# Fitting a nanobody to a HAD family hydrolase

How does a protein grip a surface where greasy aromatic rings lie beside charged side chains and exposed backbone? Covering the rings sheds water, but every polar group buried along the way needs a new partner. This is the problem posed by a site on a HAD family hydrolase from Erysipelotrichales.

The target: MKILISDLDGTIYRNKNVLAPDLKKLNEFIVENMLVIATGRNEFSFSFFTNQFDLSYSYVILCNGALIKDKNHQTIIQHSFNKIDDILQIFKIIDQFQKYQISVSLSFEDGILNFPKYQSKFYEQIKTNLNYGVIGIAIEIVNCSIAVVDKLYQQLPKDLSFCVERNNQYIDIIPKGISKKSAIIELMNKYNFNKNDIYMIGDYYNDLSMFEINDNSFIINNDIEELNNSAKYVVDSICDCIDIINNENNIKK

The starting binder, a 124-residue nanobody: DVQLVESGGGLVQPGGSLRLSCAYSGSTSDIDIMDWYRQAPGKERELVAGIRFPEGGYADSTNYADSVKGRFTISRDSAKNTVYLQMNSLKPEDTAVYYCNAKYFGYLSPKEYWGQGTQVTVSS

All structures and binding outcomes here are computed predictions, not measurements. Numbering runs sequentially along each chain, without an antibody scheme. Every swap is in the binder, and each mutant is built on and compared with the best design so far.

## 1. Positions 103 and 104

What happens if we change lysine 103 to tyrosine and tyrosine 104 to methionine, both in the binding loop CDR3?

Result: The pair is predicted to be very harmful. Lys103 originally lies against target Phe48 and Gln52, which Tyr104 scarcely helps it cover, grazing only target Phe48 and Tyr170. The mutant has no reliable pose, and neither swap can be singled out.

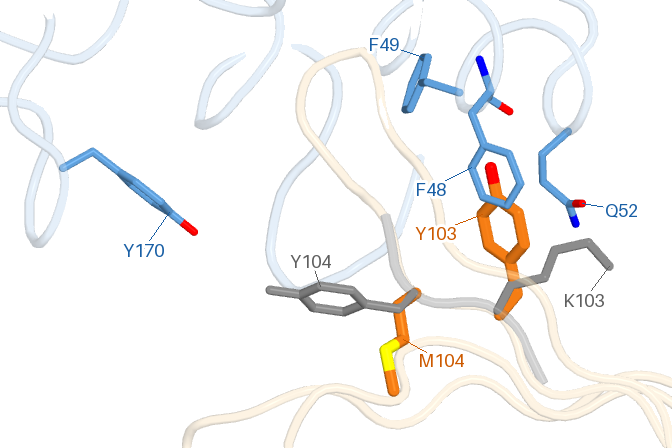
Tyr103 and Met104 on the earlier pose near target Phe48 and Gln52, with old side chains gray, new ones orange and target residues blue. Here and below, any dashes link polar atoms that lie close in one sampled model; only those that persist from model to model count as bonds in the text.

## 2. Positions 105, 106 and 112

How about phenylalanine 105 to glutamine, glycine 106 to valine and glutamate 112 to isoleucine, all in CDR3?

Result: Affinity is expected to fall sharply, and the pose becomes uncertain. Phe105 nestles among target Tyr13, Phe48, Phe49 and Phe53, an aromatic cluster that polar glutamine probably suits poorly. Valine may crowd Gly106's backbone hydrogen bonds to target Arg41 and Ser45. Glu112 had rested on target Phe48.

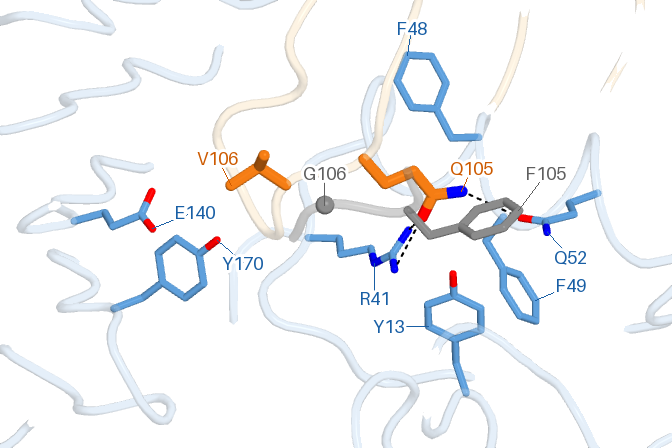
Gln105 and Val106 with target Tyr13, Arg41, Phe48 and Phe49.

## 3. Position 32

In CDR1, what does aspartate 32 to leucine do?

Result: This swap is expected to hurt badly. Asp32 forms a salt bridge with target Lys16, which uncharged leucine cannot replace. That loss plausibly explains why no dependable complex emerges.

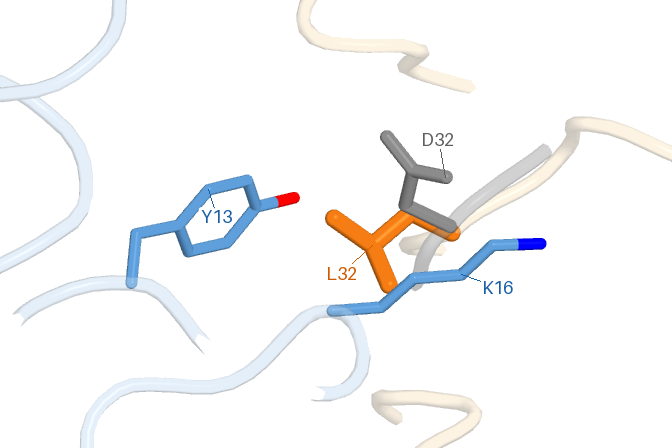
Leu32 with target Tyr13 and Lys16.

## 4. Positions 32 and 106

And aspartate 32 to alanine, with glycine 106 to tyrosine?

Result: The combination is predicted to be severely harmful, leaving the binder's placement unresolved. Alanine also forfeits the salt bridge, while tyrosine adds bulk where the binder's backbone approaches the target closely. Either could be responsible.

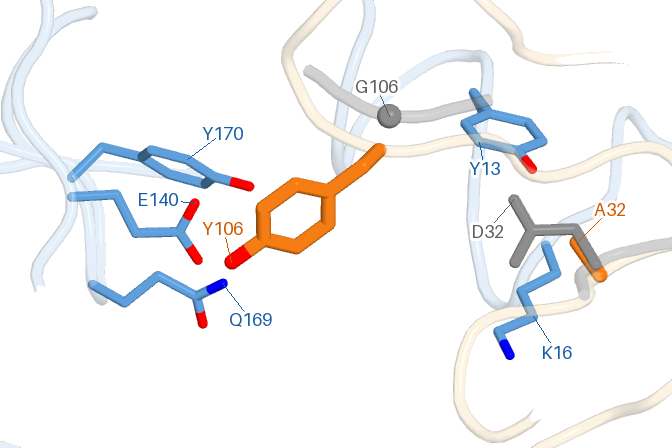
Ala32 and Tyr106 on the earlier pose, with target Lys16, Glu140 and Tyr170.

## 5. Positions 58, 106 and 107

Suppose we combine tyrosine 58 to valine in CDR2 with glycine 106 to aspartate and tyrosine 107 to valine?

Result: A large drop in affinity is expected, with no trustworthy pose. Tyr107 fits against target Gly40, Arg41 and Tyr170 and hydrogen-bonds to target Asp172; valine has neither its ring nor its hydroxyl. The mutant also gives up Gly106 and the ring of Tyr58, which touched target Asn15, so the causes are entangled.

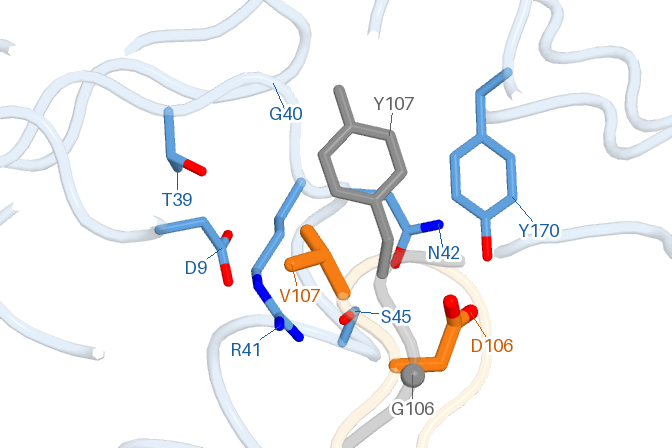
Asp106 and Val107 on the earlier pose, with target Gly40, Arg41 and Ser45.

## 6. Position 55

Does glutamate 55 to aspartate, in CDR2, matter?

Result: It is predicted to be harmless, with no clear gain. The shorter acid still forms a salt bridge with target Lys16, whose flexible side chain presumably accommodates it. We keep Glu55.

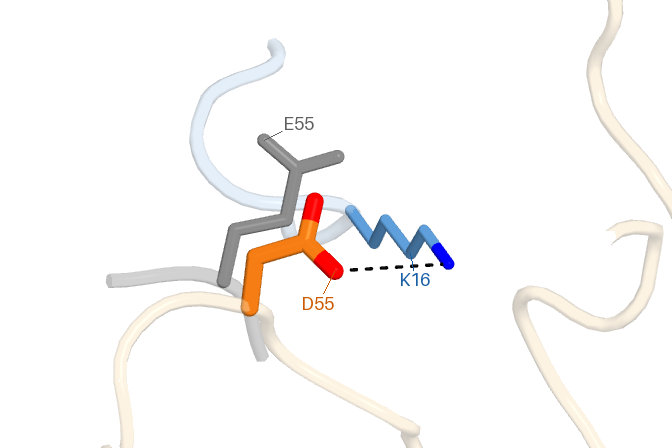
Asp55 with target Lys16.

## 7. Positions 32 and 53

What of aspartate 32 to glutamate, alongside phenylalanine 53 to tyrosine in CDR2?

Result: These swaps are expected to hurt greatly. The charge is preserved, and the binder's Phe53 only brushed target Lys16, yet no firm pose survives. Position 32 may need aspartate's exact reach, though the added hydroxyl could also be at fault.

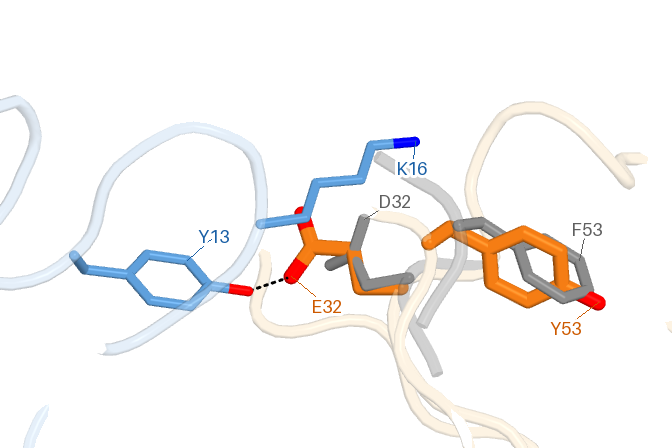
Glu32 and Tyr53 with target Tyr13 and Lys16.

## 8. Positions 104, 107 and 108

How does CDR3 take tyrosine 104 to tryptophan, tyrosine 107 to glutamate and leucine 108 to lysine?

Result: They are predicted to be highly harmful together, and the docking is uncertain. Glu107 could be repelled by target Asp172, and Lys108 brings charge where leucine covered target Ala138 and Tyr170. The role of Trp104 cannot be separated.

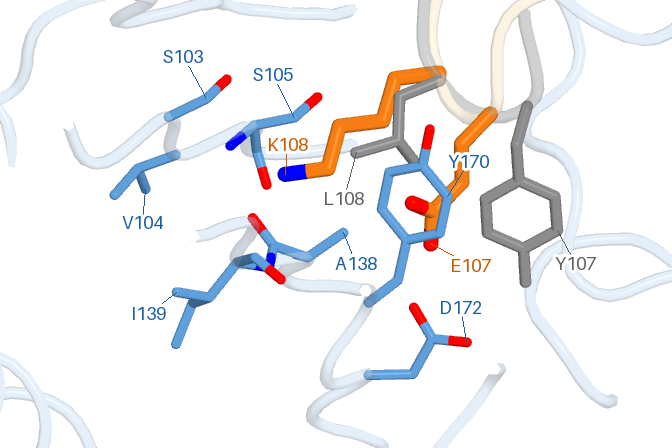
Glu107 and Lys108 on the earlier pose, with target Ala138, Tyr170 and Asp172.

## 9. Positions 52 and 53

What follows from arginine 52 to phenylalanine and phenylalanine 53 to arginine in CDR2?

Result: The exchange is expected to reduce affinity, and it yields no convincing pose. Both original residues merely skim the target around its Lys16, so lost contacts explain little.

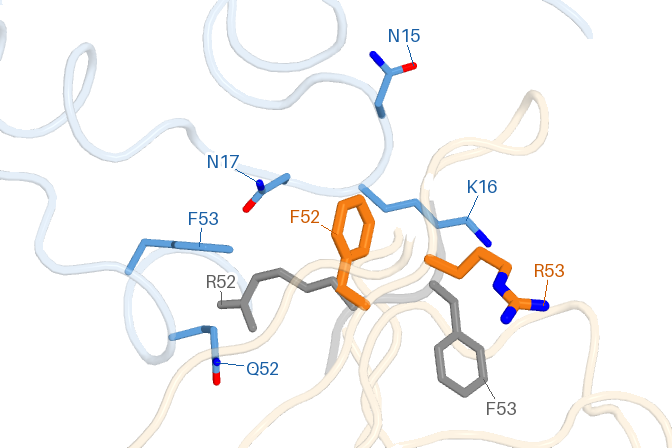
Binder Phe52 and Arg53 on the earlier pose, with target Lys16 and Asn17.

## 10. Positions 29, 35 and 105

Now, what about serine 29 to arginine and aspartate 35 to lysine in CDR1, plus phenylalanine 105 to tryptophan?

Result: This mutant is expected to hurt binding. Ser29 and Asp35 lightly touched target Lys16 and Gln52, respectively. Added positive charge may be unwelcome there, or tryptophan may overfill the aromatic cluster; without a settled pose, we cannot tell.

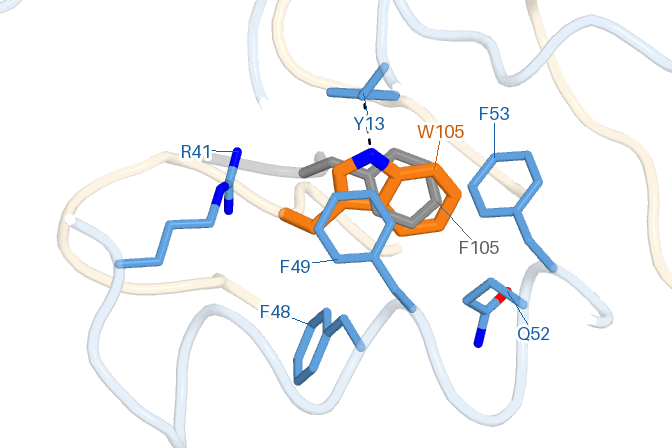
Trp105 with target Tyr13, Phe48, Phe49 and Phe53.

## 11. Position 108

Does leucine 108 to isoleucine make a difference?

Result: The swap is predicted to be helpful. Both isomers cover target Ala138 and Tyr170 and make a backbone hydrogen bond to target Asn42. The contacts leave the gain unexplained, although different branching may fit better. Ile108 is carried forward.

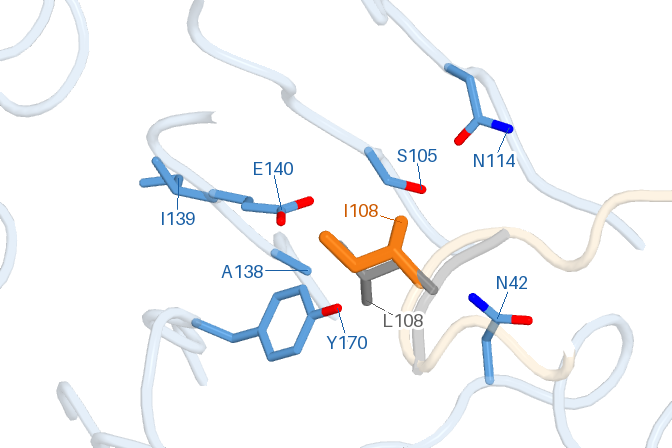
Ile108 with target Asn42, Ala138 and Tyr170.

## 12. Positions 52, 58 and 110

What do arginine 52 to glutamine, tyrosine 58 to threonine and, in CDR3, proline 110 to methionine bring?

Result: Together they are expected to enhance affinity. Arg52 leaned on target Phe53; the binder's new Gln52 keeps that contact and hydrogen-bonds to target Asn17 and the backbone of target Val18. Met110, like proline, covers target Phe44, Ser45 and Phe48, while Thr58 remains peripheral.

Elsewhere, Lys103 gains a hydrogen bond to target Gln52, but those to target Lys16, Asn42 and Asn114 disappear. The new bonds may outweigh the losses, though no swap earns individual credit. All three stay.

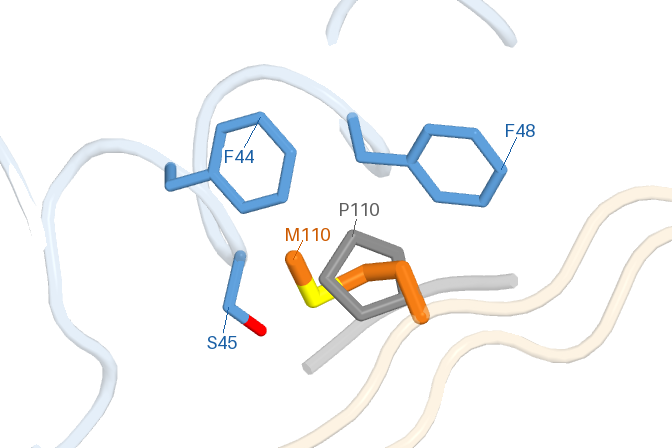
Met110 with target Phe44, Ser45 and Phe48.

## 13. Positions 33 and 108

How will isoleucine 33 to valine, in CDR1, fare with isoleucine 108 to phenylalanine?

Result: The pair is expected to help. Phe108 extends isoleucine's footprint to target Ser103 and Ser105 and makes a backbone hydrogen bond to target Asn114. Val33 keeps target Gln52 but lets go of target Phe53, and Glu55 loses its salt bridge. The flat ring's wider coverage of the target's strands is a plausible, unisolated cause. This mutant becomes the best design so far.

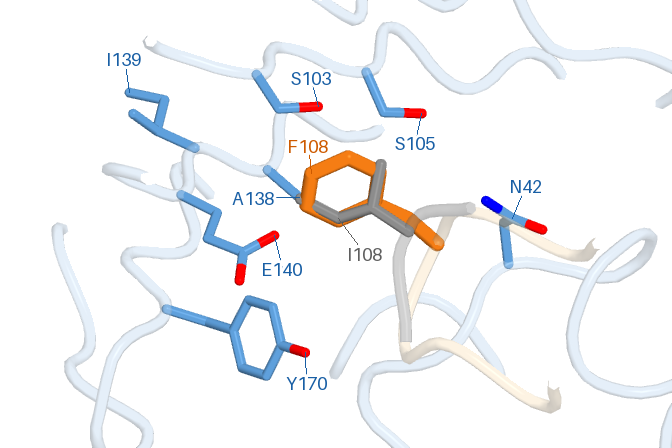
Phe108 with target Ser103, Ser105, Ala138 and Tyr170.

## 14. Position 33

What if we change valine 33 to histidine?

Result: Affinity is expected to be greatly reduced. Unlike valine, histidine finds no lasting contact, and the binder shifts. Asp35 loses its hydrogen bond to target Gln52, and binder Gln52 parts from target Val18 and Phe53. A polar ring seems ill-suited to this spot.

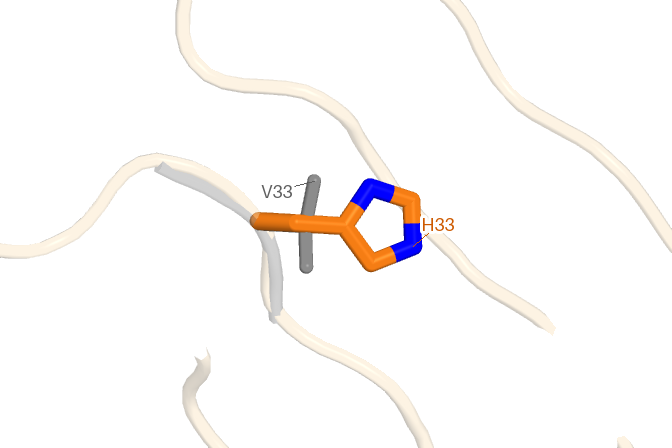
His33, with the old binder laid onto the new pose and no target residue close enough to draw.

## 15. Positions 104 and 105

What comes of tyrosine 104 to tryptophan with phenylalanine 105 to tyrosine?

Result: The swaps are predicted to be very harmful, and no pose is assured. Tyr105 may push an unpartnered hydroxyl into the target's aromatic cluster. Alternatively, Trp104 may disturb the loop, although its predecessor hardly reached target Phe48.

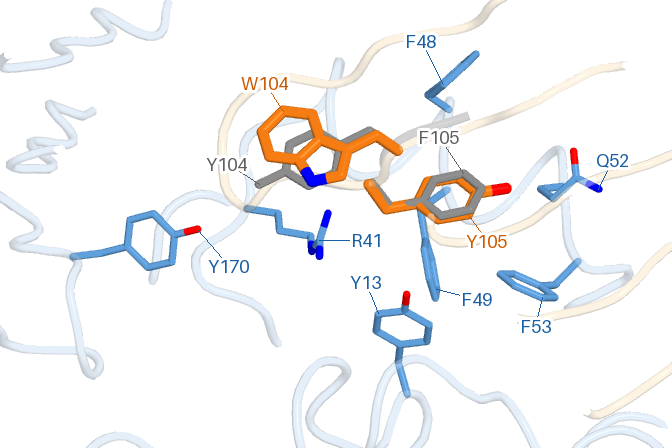
Trp104 and Tyr105 with target Tyr13, Phe48, Phe49 and Phe53.

## 16. Positions 33, 55 and 108

How about valine 33 to leucine, glutamate 55 to aspartate and phenylalanine 108 to tryptophan?

Result: This set is expected to hurt. Leu33 regains target Phe53, and Asp55 preserves glutamate's contacts with target Asn15 and Lys16. Trp108, however, touches only target Ala138 and Asp172, abandoning most of phenylalanine's footprint. Excess bulk there is the likeliest explanation.

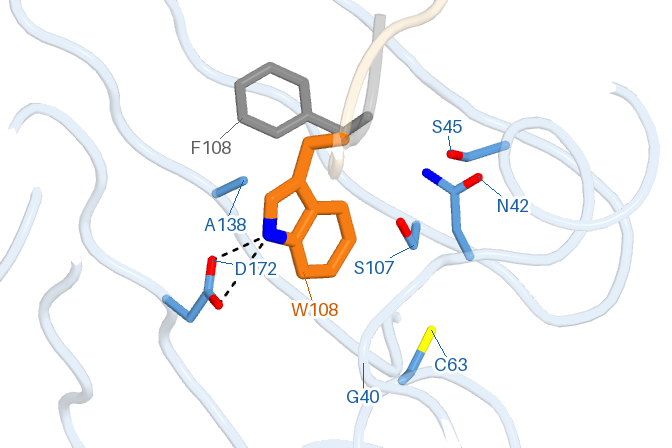
Trp108 with target Ala138 and Asp172.

## What this target wants

The best design overall is mutant 13, carrying Val33, Gln52, Thr58, Phe108 and Met110. It has a confidently modeled interface and is predicted to bind far better than the starting nanobody.

Its sequence: DVQLVESGGGLVQPGGSLRLSCAYSGSTSDIDVMDWYRQAPGKERELVAGIQFPEGGTADSTNYADSVKGRFTISRDSAKNTVYLQMNSLKPEDTAVYYCNAKYFGYFSMKEYWGQGTQVTVSS

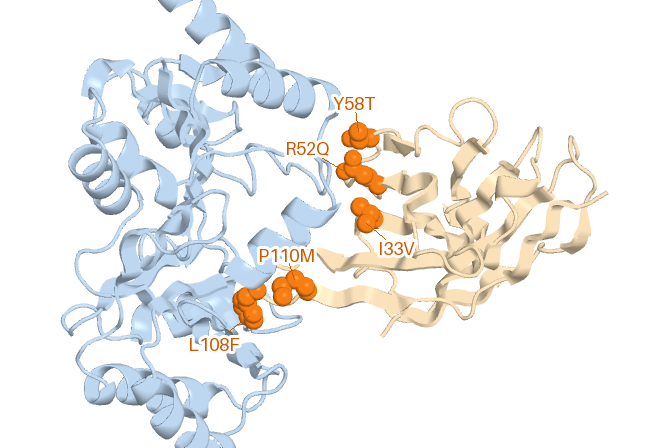
The final complex, with the target pale blue, the binder pale orange and changed side chains as orange spheres.

The predictions favor an interface centered on CDR3: Phe105 in the target's aromatic cluster, Gly106 for close backbone approach, and Tyr107 bonding to target Asp172. Position 108 suits isoleucine or phenylalanine against the target's strands, and Met110 covers its helix. Around this core, they favor Asp32 opposite target Lys16, a compact aliphatic residue at 33, binder Gln52 reaching the backbone of target Val18, and Lys103 beside target Gln52. Either acid serves at 55.

Avoid leucine at 32 and histidine at 33, each predicted to be harmful alone. Replacing residues 105 to 107, or putting lysine or tryptophan at 108, also looks unfavorable, though that evidence comes only from combined swaps.